# Design review of a minibinder against a Suppressor of forked domain-containing protein

The binder covers a mostly helical surface on a Suppressor of forked domain-containing protein from Rhabditida. A tryptophan, a tyrosine, an isoleucine and a leucine form a hydrophobic strip along one target helix, with a short loop at one end and charged residues on either side. The binder has 83 residues and meets this surface with two helices and the acidic loop that joins them.

Target sequence, possibly one domain of the protein: MAGSSILTPERRIELNPFDIDAWNLILRESQARPIDQARNFYEKLVTQFPNAGRYWKAYIEHELRGKNFENVENVG

Starting binder: NKKLKKLLKIFKKLARILIKFFKKVLKIFDEILEEFLKIMKEEDEDDDDDDEFDEYFAQFMMFFLKVKRALEKMYKKVSKMIQ

In silico complex, binder last:
């Protein structure tokens, strides 16, 4: 329990690229960030799971949301 | 130099036309993305194989998003040049 507290989700997918729980943890974190900071992760995600429509939907939704977020920033 | 000043005016006019063209193309790319998203959402309920995204379609989507990103970068560069 205490001895493995340094195993991050990022490390988990490096050790096991099929660790879906780890990928989903990183996805949740990435969805809270602007698309500019999340895009590299999304590209890894869909490269690893190119047939996963659910991951593609999340990626495309965030790309479209990033456009709207950029417009809101101009109000600033 | 009169010739140089006229060339700069023509360059700026061409750049403004190019900026308008980039904006129109980027809007079309976003509309296409919205249609793809709509189609993907409509297939969820009735198909148990809904996670099977065609490999060729996945490759196309990766290419499509790369092109969109490159167009965004060029649009920003040209817009900076004429400000």
């Amino acid at each position: 329990m205490a001895g493995s507290s340094i195993l991050t989700p990022e490390r988990r997918i490096e050790l096991n690229p099929f660790d879906i729980d780890a990928w989903n943890l990183i996805l949740r974190e990435s969805q809270a960030r602007p698309i500019d900071q999340a895009r590299n992760f999304y590209e890894k995600l869909v490269t690893q799971f190119p047939n996963a429509g659910r991951y593609w939907k999340a990626y495309i939704e965030h790309e479209l949301r990033g456009k709207n977020f950029e417009n809101v920033e101009n109000v600033g | 130099n009169k010739k140089l000043k006229k060339l700069l005016k023509i360059f700026k006019k061409l750049a403004r036309i190019l900026i308008k063209f980039f904006k129109k193309v980027l809007k079309i790319f976003d509309e296409i993305l919205e249609e793809f998203l709509k189609i993907m959402k409509e297939e969820d309920e009735d198909d148990d194989d809904d996670d099977e995204f065609d490999e060729y379609f996945a490759q196309f989507m990766m290419f499509f998003l790369k092109v969109k990103r490159a167009l965004e970068k060029m649009y920003k560069k040209v817009s900076k040049m004429i400000q």

All structures and effects on binding here are computed rather than measured, and may be mistaken. Each mutant is made from and compared with the working design, the best binder up to that point. Target residues are labeled as such, and all others belong to the binder.

1. The first mutant combines Asp44His, Glu52Arg and Lys76Met. Asp44, in the first helix, forms a salt bridge with target Lys57, while loop residue Glu52 grazes target Asn51 and Lys76, in the second helix, grazes target Glu70. The mutant ranks about level with the start and is not kept. His44 only brushes target Lys57, Arg52 stays at the fringe of target Asn51, and Met76 has no lasting contact. The lost salt bridge seems to contribute little, as is common for ion pairs exposed to water.

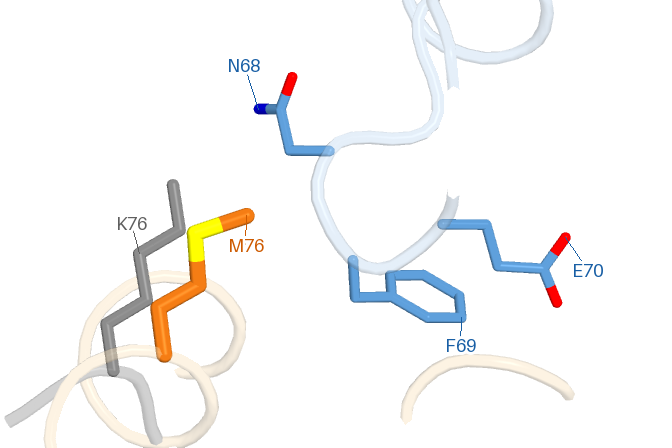
Lys76Met near target Asn68, Phe69 and Glu70, with the old side chain gray, the new one orange and target residues blue. Each close-up shows one of several predicted models, with close polar atoms joined by dashes; the description keeps to bonds found in a majority of the models.

2. Phe53Leu, Leu65Ile and Arg69Phe come together. Loop residue Phe53 makes a backbone hydrogen bond with target Asn51 and rests against target Gly53 and Trp56. In the second helix, Leu65 meets target Tyr59, and Arg69 lies against the similarly charged target Arg39. The calculation has no real preference, so the working design stays. Leu53 adds a hydrogen bond to target Asn51, Ile65 reaches target Trp56, and Phe69 touches target Arg39 without charge repulsion. Elsewhere, Glu72 pairs with target Lys67, but Met40 and Met61 leave target Ile60. Gains and losses may cancel.

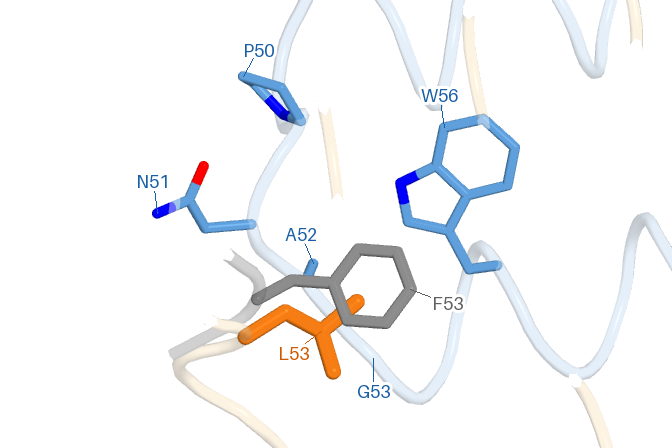
Phe53Leu beside target Pro50, Asn51, Gly53 and Trp56.

3. Tyr75Ile replaces an aromatic residue of the second helix that has no regular partner on the target. The ranking is essentially unchanged, and the substitution is dropped. Ile75 also stays clear of the target, which probably explains the indifference.

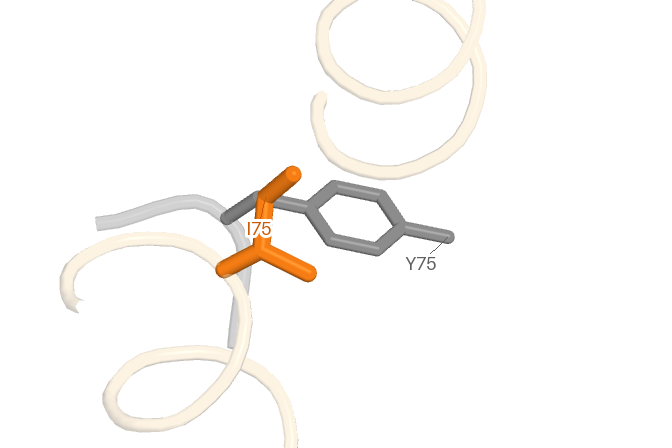
Tyr75Ile, with no target residue near enough to draw.

4. This mutant carries Leu37Gln, Glu55Phe and Arg69Leu. Leu37, in the first helix, lies against target Lys57 and Glu61, Glu55 in the second skims target Asn51, and Arg69 adjoins target Arg39. It ranks far lower. The binder can no longer be placed reliably, so its new contacts are unknown. Polar glutamine may be a poor cover for the hydrocarbon stems of the target's lysine and glutamate, though the three effects cannot be separated.

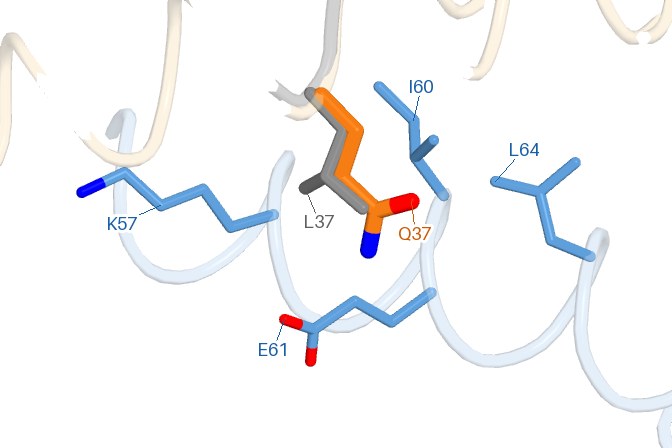
Leu37Gln superimposed on the working design, with target Lys57, Ile60, Glu61 and Leu64.

5. Leu33Tyr, Leu65Ala and Arg69Tyr alter both helices. Leu33 sits on target Ile60 and Leu64, Leu65 on target Tyr59, and Arg69 against target Arg39. The calculation strongly disfavors the combination and yields no trustworthy complex. A plausible reading is that tyrosine crowds one part of the hydrophobic strip while alanine leaves another uncovered, but neither is tested alone.

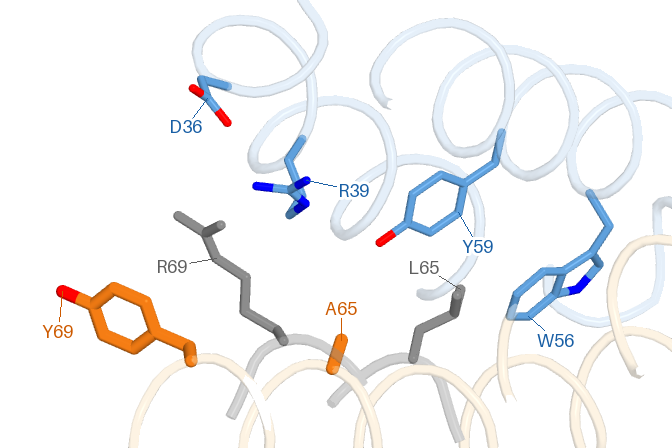
Arg69Tyr and Leu65Ala superimposed on the working design, with target Asp36, Arg39, Trp56 and Tyr59.

6. Leu7Glu puts a negative charge early in the first helix, where leucine makes no sustained contact with the target. Predicted binding stays about the same, and Leu7 is retained. Glu7 finds no partner either, so this position appears too remote from the interface for its charge to matter.

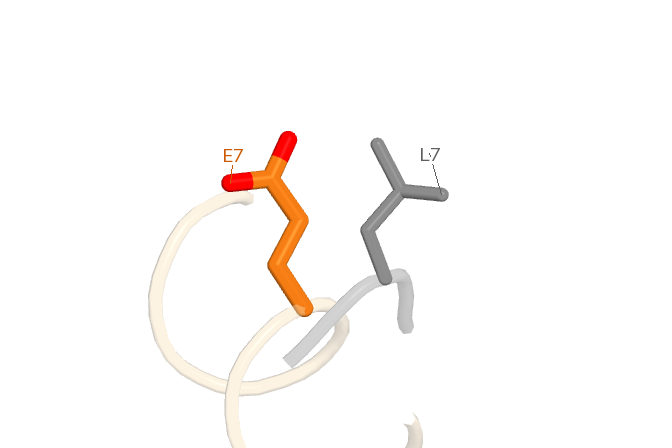
Leu7Glu with the two binders superimposed and no target residue within drawing range.

7. Ala58Ile enlarges a small residue of the second helix that is tucked against target Pro50 and Trp56. The mutant is inferior by the score. Ile58 keeps both contacts and adds target Asn51, and Leu65 reaches target Trp56, but Phe53 loses its hold on that tryptophan. The added bulk probably displaces the neighboring binder loop, at a cost that the new contacts do not repay.

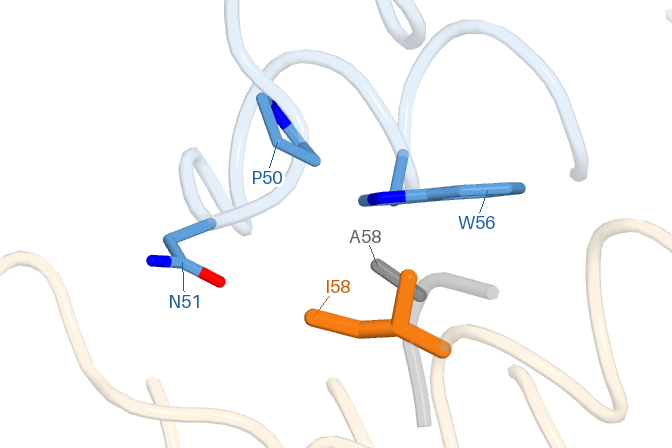
Ala58Ile next to target Pro50, Asn51 and Trp56.

8. The substitutions are Leu33Ile, Glu55Asp and Lys68Tyr. Leu33 covers target Ile60 and Leu64, whereas Glu55 and Lys68, in the second helix, make only glancing contact with target Asn51 and Glu63, respectively. Together the changes are predicted to impair binding severely, and the binder's position becomes uncertain. Isoleucine branches closer to the backbone than leucine and may fit this helical site poorly, although the shorter acid or the new tyrosine could also be responsible.

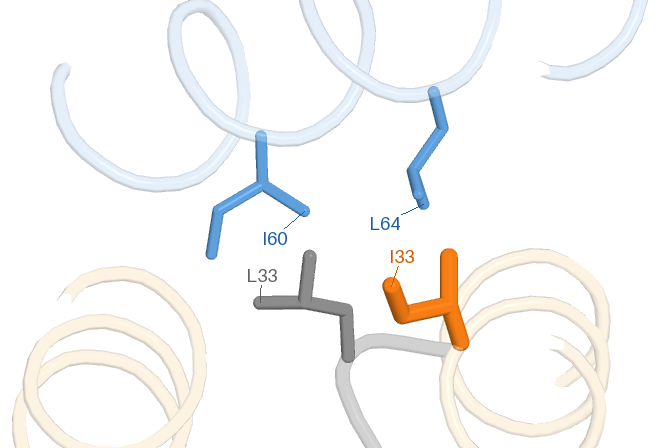
Leu33Ile with target Ile60 and Leu64.

9. Asp44Glu and Glu55Ala accompany Met61Phe. Asp44 pairs with target Lys57, Glu55 lightly touches target Asn51, and Met61, in the second helix, spans target Trp56 and Ile60. This mutant ranks much lower, with no dependable arrangement of the two chains. A rigid ring may not fit where flexible methionine does. However, Glu55 is also replaced in mutants 4 and 8, so a role for it cannot be excluded.

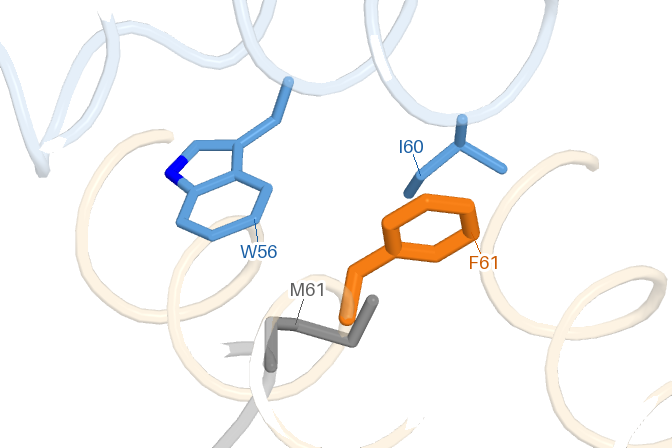
Met61Phe superimposed on the working design, with target Trp56 and Ile60.

10. Leu37Arg exchanges the leucine lying on target Lys57 and Glu61 for a long, positively charged side chain. The substitution is disfavored by the calculation. The binder settles differently, with Arg37 against target Leu64 and no salt bridge from it to target Glu61. Despite its charged neighbors, this position seems to need nonpolar packing, which would also fit the glutamine result in mutant 4.

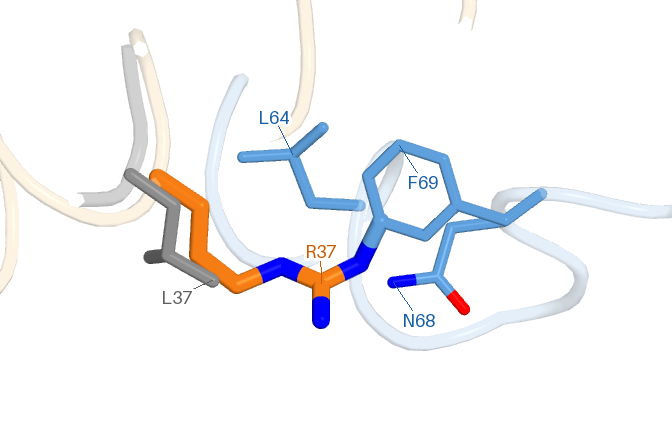
Leu37Arg with the two binders superimposed, near target Leu64, Asn68 and Phe69.

11. Leu33Ile is now joined by Glu52Asn and Phe53Asn. Leu33 contacts target Ile60 and Leu64, Glu52 brushes target Asn51, and Phe53 lies across target Asn51, Gly53 and Trp56. By the score, the result is far inferior. No reliable interface emerges. Asparagine at position 53 would remove hydrophobic cover from the tryptophan, but Leu33Ile, shared with mutant 8, is an equally reasonable suspect.

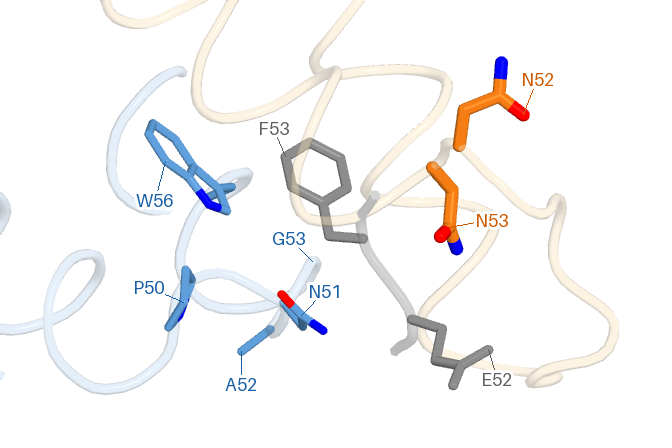
Phe53Asn and Glu52Asn superimposed on the working design, with target Pro50, Asn51, Gly53 and Trp56.

12. Asp44Lys reverses the charge of the residue paired with target Lys57. The ranking hardly moves, and the working design is unchanged. Lys44 now sits near another positive charge with no evident penalty. This isolated test supports the inference from mutant 1 that the salt bridge is dispensable, perhaps because water screens the charges.

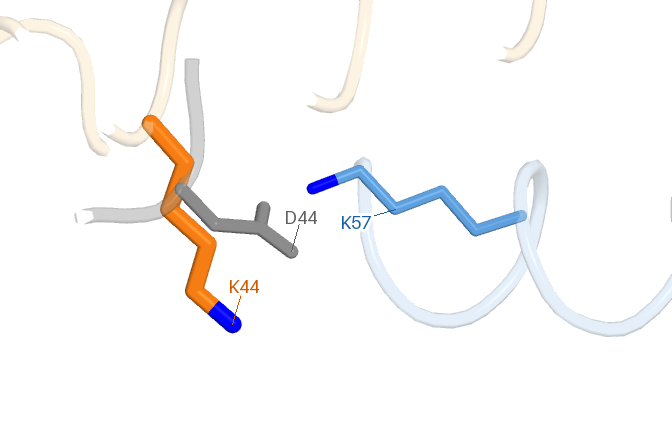
Asp44Lys opposite target Lys57.

13. Phe53Ile puts a branched aliphatic side chain in place of the loop's ring, which touches target Asn51, Gly53 and Trp56. The mutant ranks far higher and becomes the working design. Ile53 keeps target Trp56 and the backbone pairing with target Asn51, and its backbone makes a further hydrogen bond to that asparagine. The backbone of Asp51 also bonds to that of target Gly53. Phe36 takes over target Ile60 from Met40 and Met61, and Met40 gains target Trp56. The smaller side chain probably lets the loop seat more closely. Leucine brings no such gain in mutant 2, either because its shape differs or because the accompanying substitutions offset it.

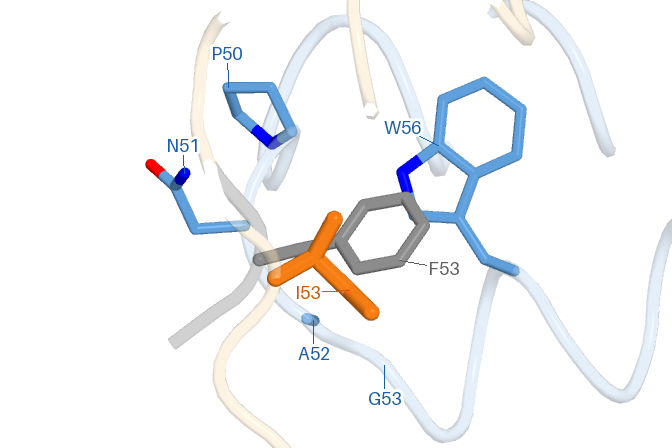
Phe53Ile beside target Pro50, Asn51, Gly53 and Trp56.

14. Leu37Tyr, Arg69Asp and Lys76His are made with Ile53 in place. Here Leu37 touches target Lys57, Ile60 and Glu61, and Lys76 pairs with target Asp36. Arg69, still beside target Arg39, has a hydrogen bond to target Asn40 and a salt bridge to target Glu43. A large loss of binding is predicted, and the model cannot settle on a placement. Aspartate could repel target Glu43, mostly neutral histidine would weaken the other ion pair, and tyrosine may be too large. Their shares are unresolved.

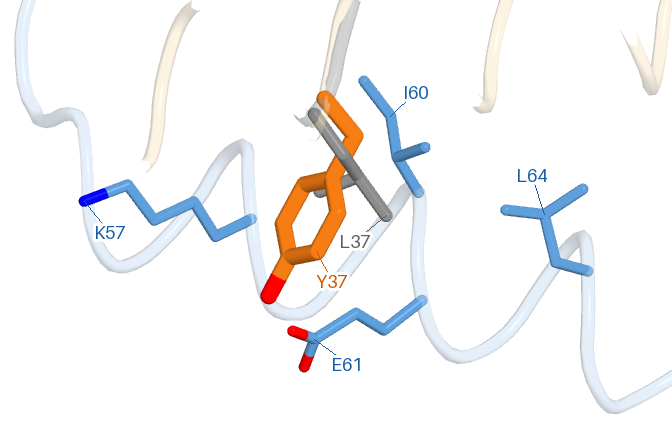
Leu37Tyr superimposed on the working design, with target Lys57, Ile60, Glu61 and Leu64.

15. This mutant joins Lys27Arg, Leu37Val and Met62Arg. Lys27 in the first helix has no stable partner, Leu37 meets target Lys57, Ile60 and Glu61, and Met62 in the second helix rests on target Val46 and Trp56. It ranks lower. Arg27 remains free, the shorter Val37 loses target Lys57, and Arg62 trades target Val46 for a salt bridge with target Glu43. Although Met61 regains target Ile60, Ile53 loses its added hydrogen bond, and salt bridges from Asp51 to target Lys57 and from Lys68 to target Glu63 disappear. The new ion pair apparently cannot offset these losses.

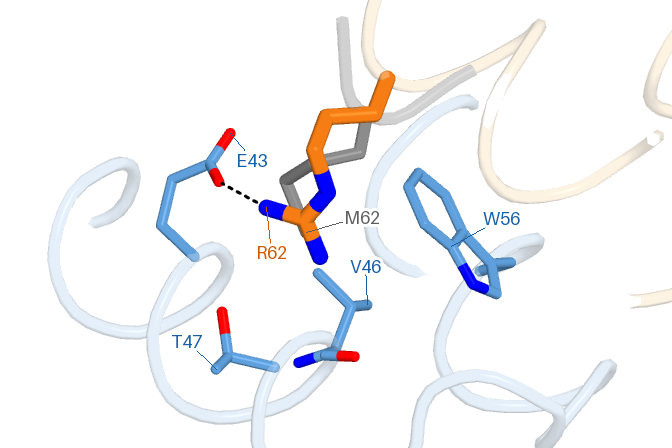
Met62Arg among target Glu43, Val46, Thr47 and Trp56.

16. Lys27Ile, Leu33Tyr and Leu37Phe all lie in the first helix. Lys27 is off the interface, while the two leucines share target Ile60 and between them cover target Lys57, Glu61 and Leu64. The set is heavily disfavored by the calculation, leaving no credible contacts to inspect. Two aromatic rings may hold the helix away from the target, in keeping with mutants 5 and 14, although no aromatic substitution at either site is tested alone.

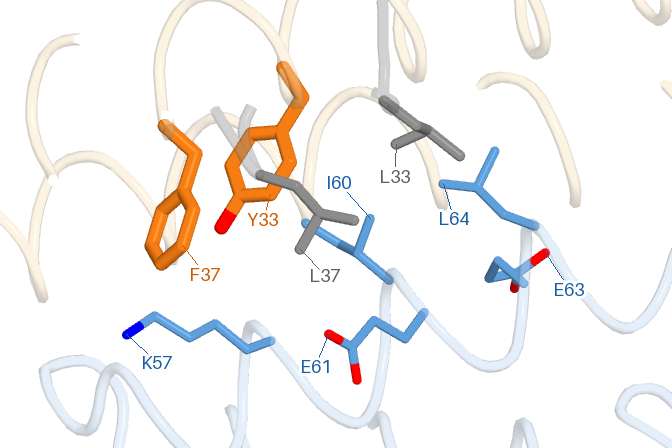
Leu33Tyr and Leu37Phe superimposed on the working design, with target Lys57, Ile60, Glu61 and Leu64.

17. Met40Ile comes with Lys66Arg and Ile82Leu. Met40, in the first helix, lies on target Trp56 and Lys57, while Lys66 and Ile82 in the second have no persistent contacts. The combination is predicted to improve binding, and all three substitutions enter the working design. Ile40 fits against target Gly53 and Trp56, Arg66 forms a salt bridge with target Glu43, and Leu82 stays unengaged. Asp51 gives up contacts with target Arg54 and Lys57. The gain plausibly comes from compact packing at position 40, from reaching the glutamate without sacrificing Met62, or from both.

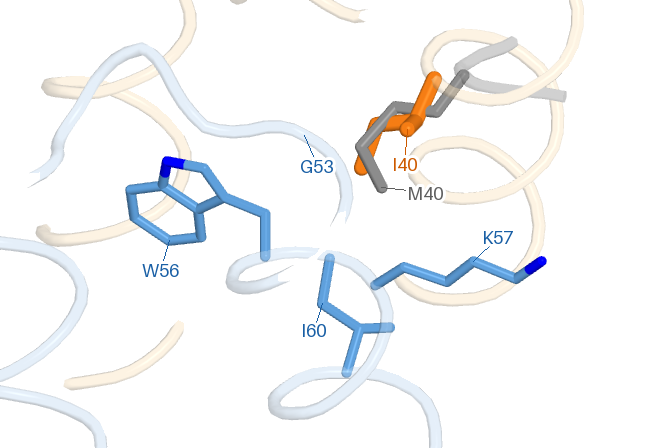
Met40Ile with target Gly53, Trp56, Lys57 and Ile60.

18. Ala58Leu lengthens the side chain that faces target Pro50 and Trp56. The mutant ranks far lower than the working design. Leu58 retains both neighbors and Lys68 gains a hydrogen bond to the backbone of target Glu63, but Ile53 loses its hydrogen bonds to target Asn51 and Phe36 leaves target Ile60. As with isoleucine in mutant 7, extra volume here seems to unseat the binder loop.

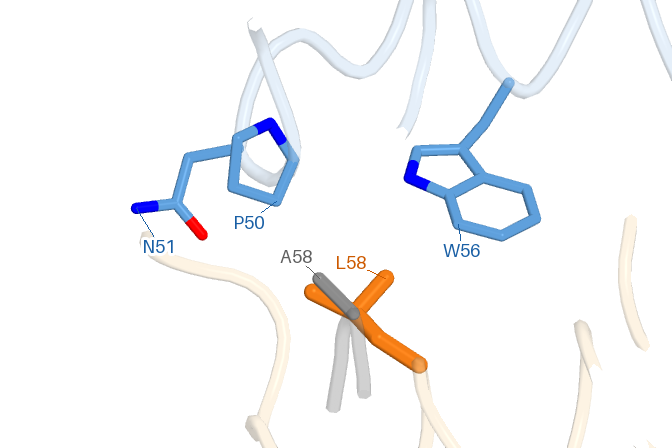
Ala58Leu next to target Pro50, Asn51 and Trp56.

The best design overall is mutant 17, which carries Met40Ile, Phe53Ile, Lys66Arg and Ile82Leu. It ranks far higher than the start, and its interface is predicted with confidence.

Final binder: NKKLKKLLKIFKKLARILIKFFKKVLKIFDEILEEFLKIIKEEDEDDDDDDEIDEYFAQFMMFFLRVKRALEKMYKKVSKMLQ

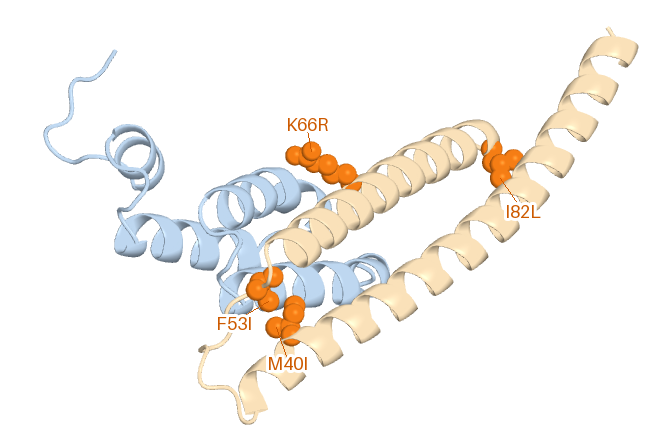
The whole final complex, with the target pale blue, the binder pale orange and side chains that differ from the start as orange spheres.

The predictions favor a binder that surrounds target Trp56 with nonpolar side chains of modest size, supplied here by Ile40, Ile53, Ala58, Met61, Met62 and Leu65. The clearest evidence is for isoleucine at position 53 and alanine at 58, which appear to let the binder loop hydrogen-bond to target Asn51 and Gly53. Farther along the strip, Leu33, Phe36 and Leu37 together cover target Ile60 and Leu64. Every mutant that replaces either leucine ranks lower, although only Leu37Arg is tested alone.

Around this core, the favored design matches charges: Arg66 and Arg69 with target Glu43, Lys68 with target Glu63, Glu72 with target Arg39, and Lys76 with target Asp36. The separate value of these pairs is untested, while positions 7, 44 and 75 tolerate the changes tried. The predictions argue against bulk at position 58, against polar or aromatic replacements for Leu33 and Leu37, and against giving up hydrophobic packing to gain a salt bridge.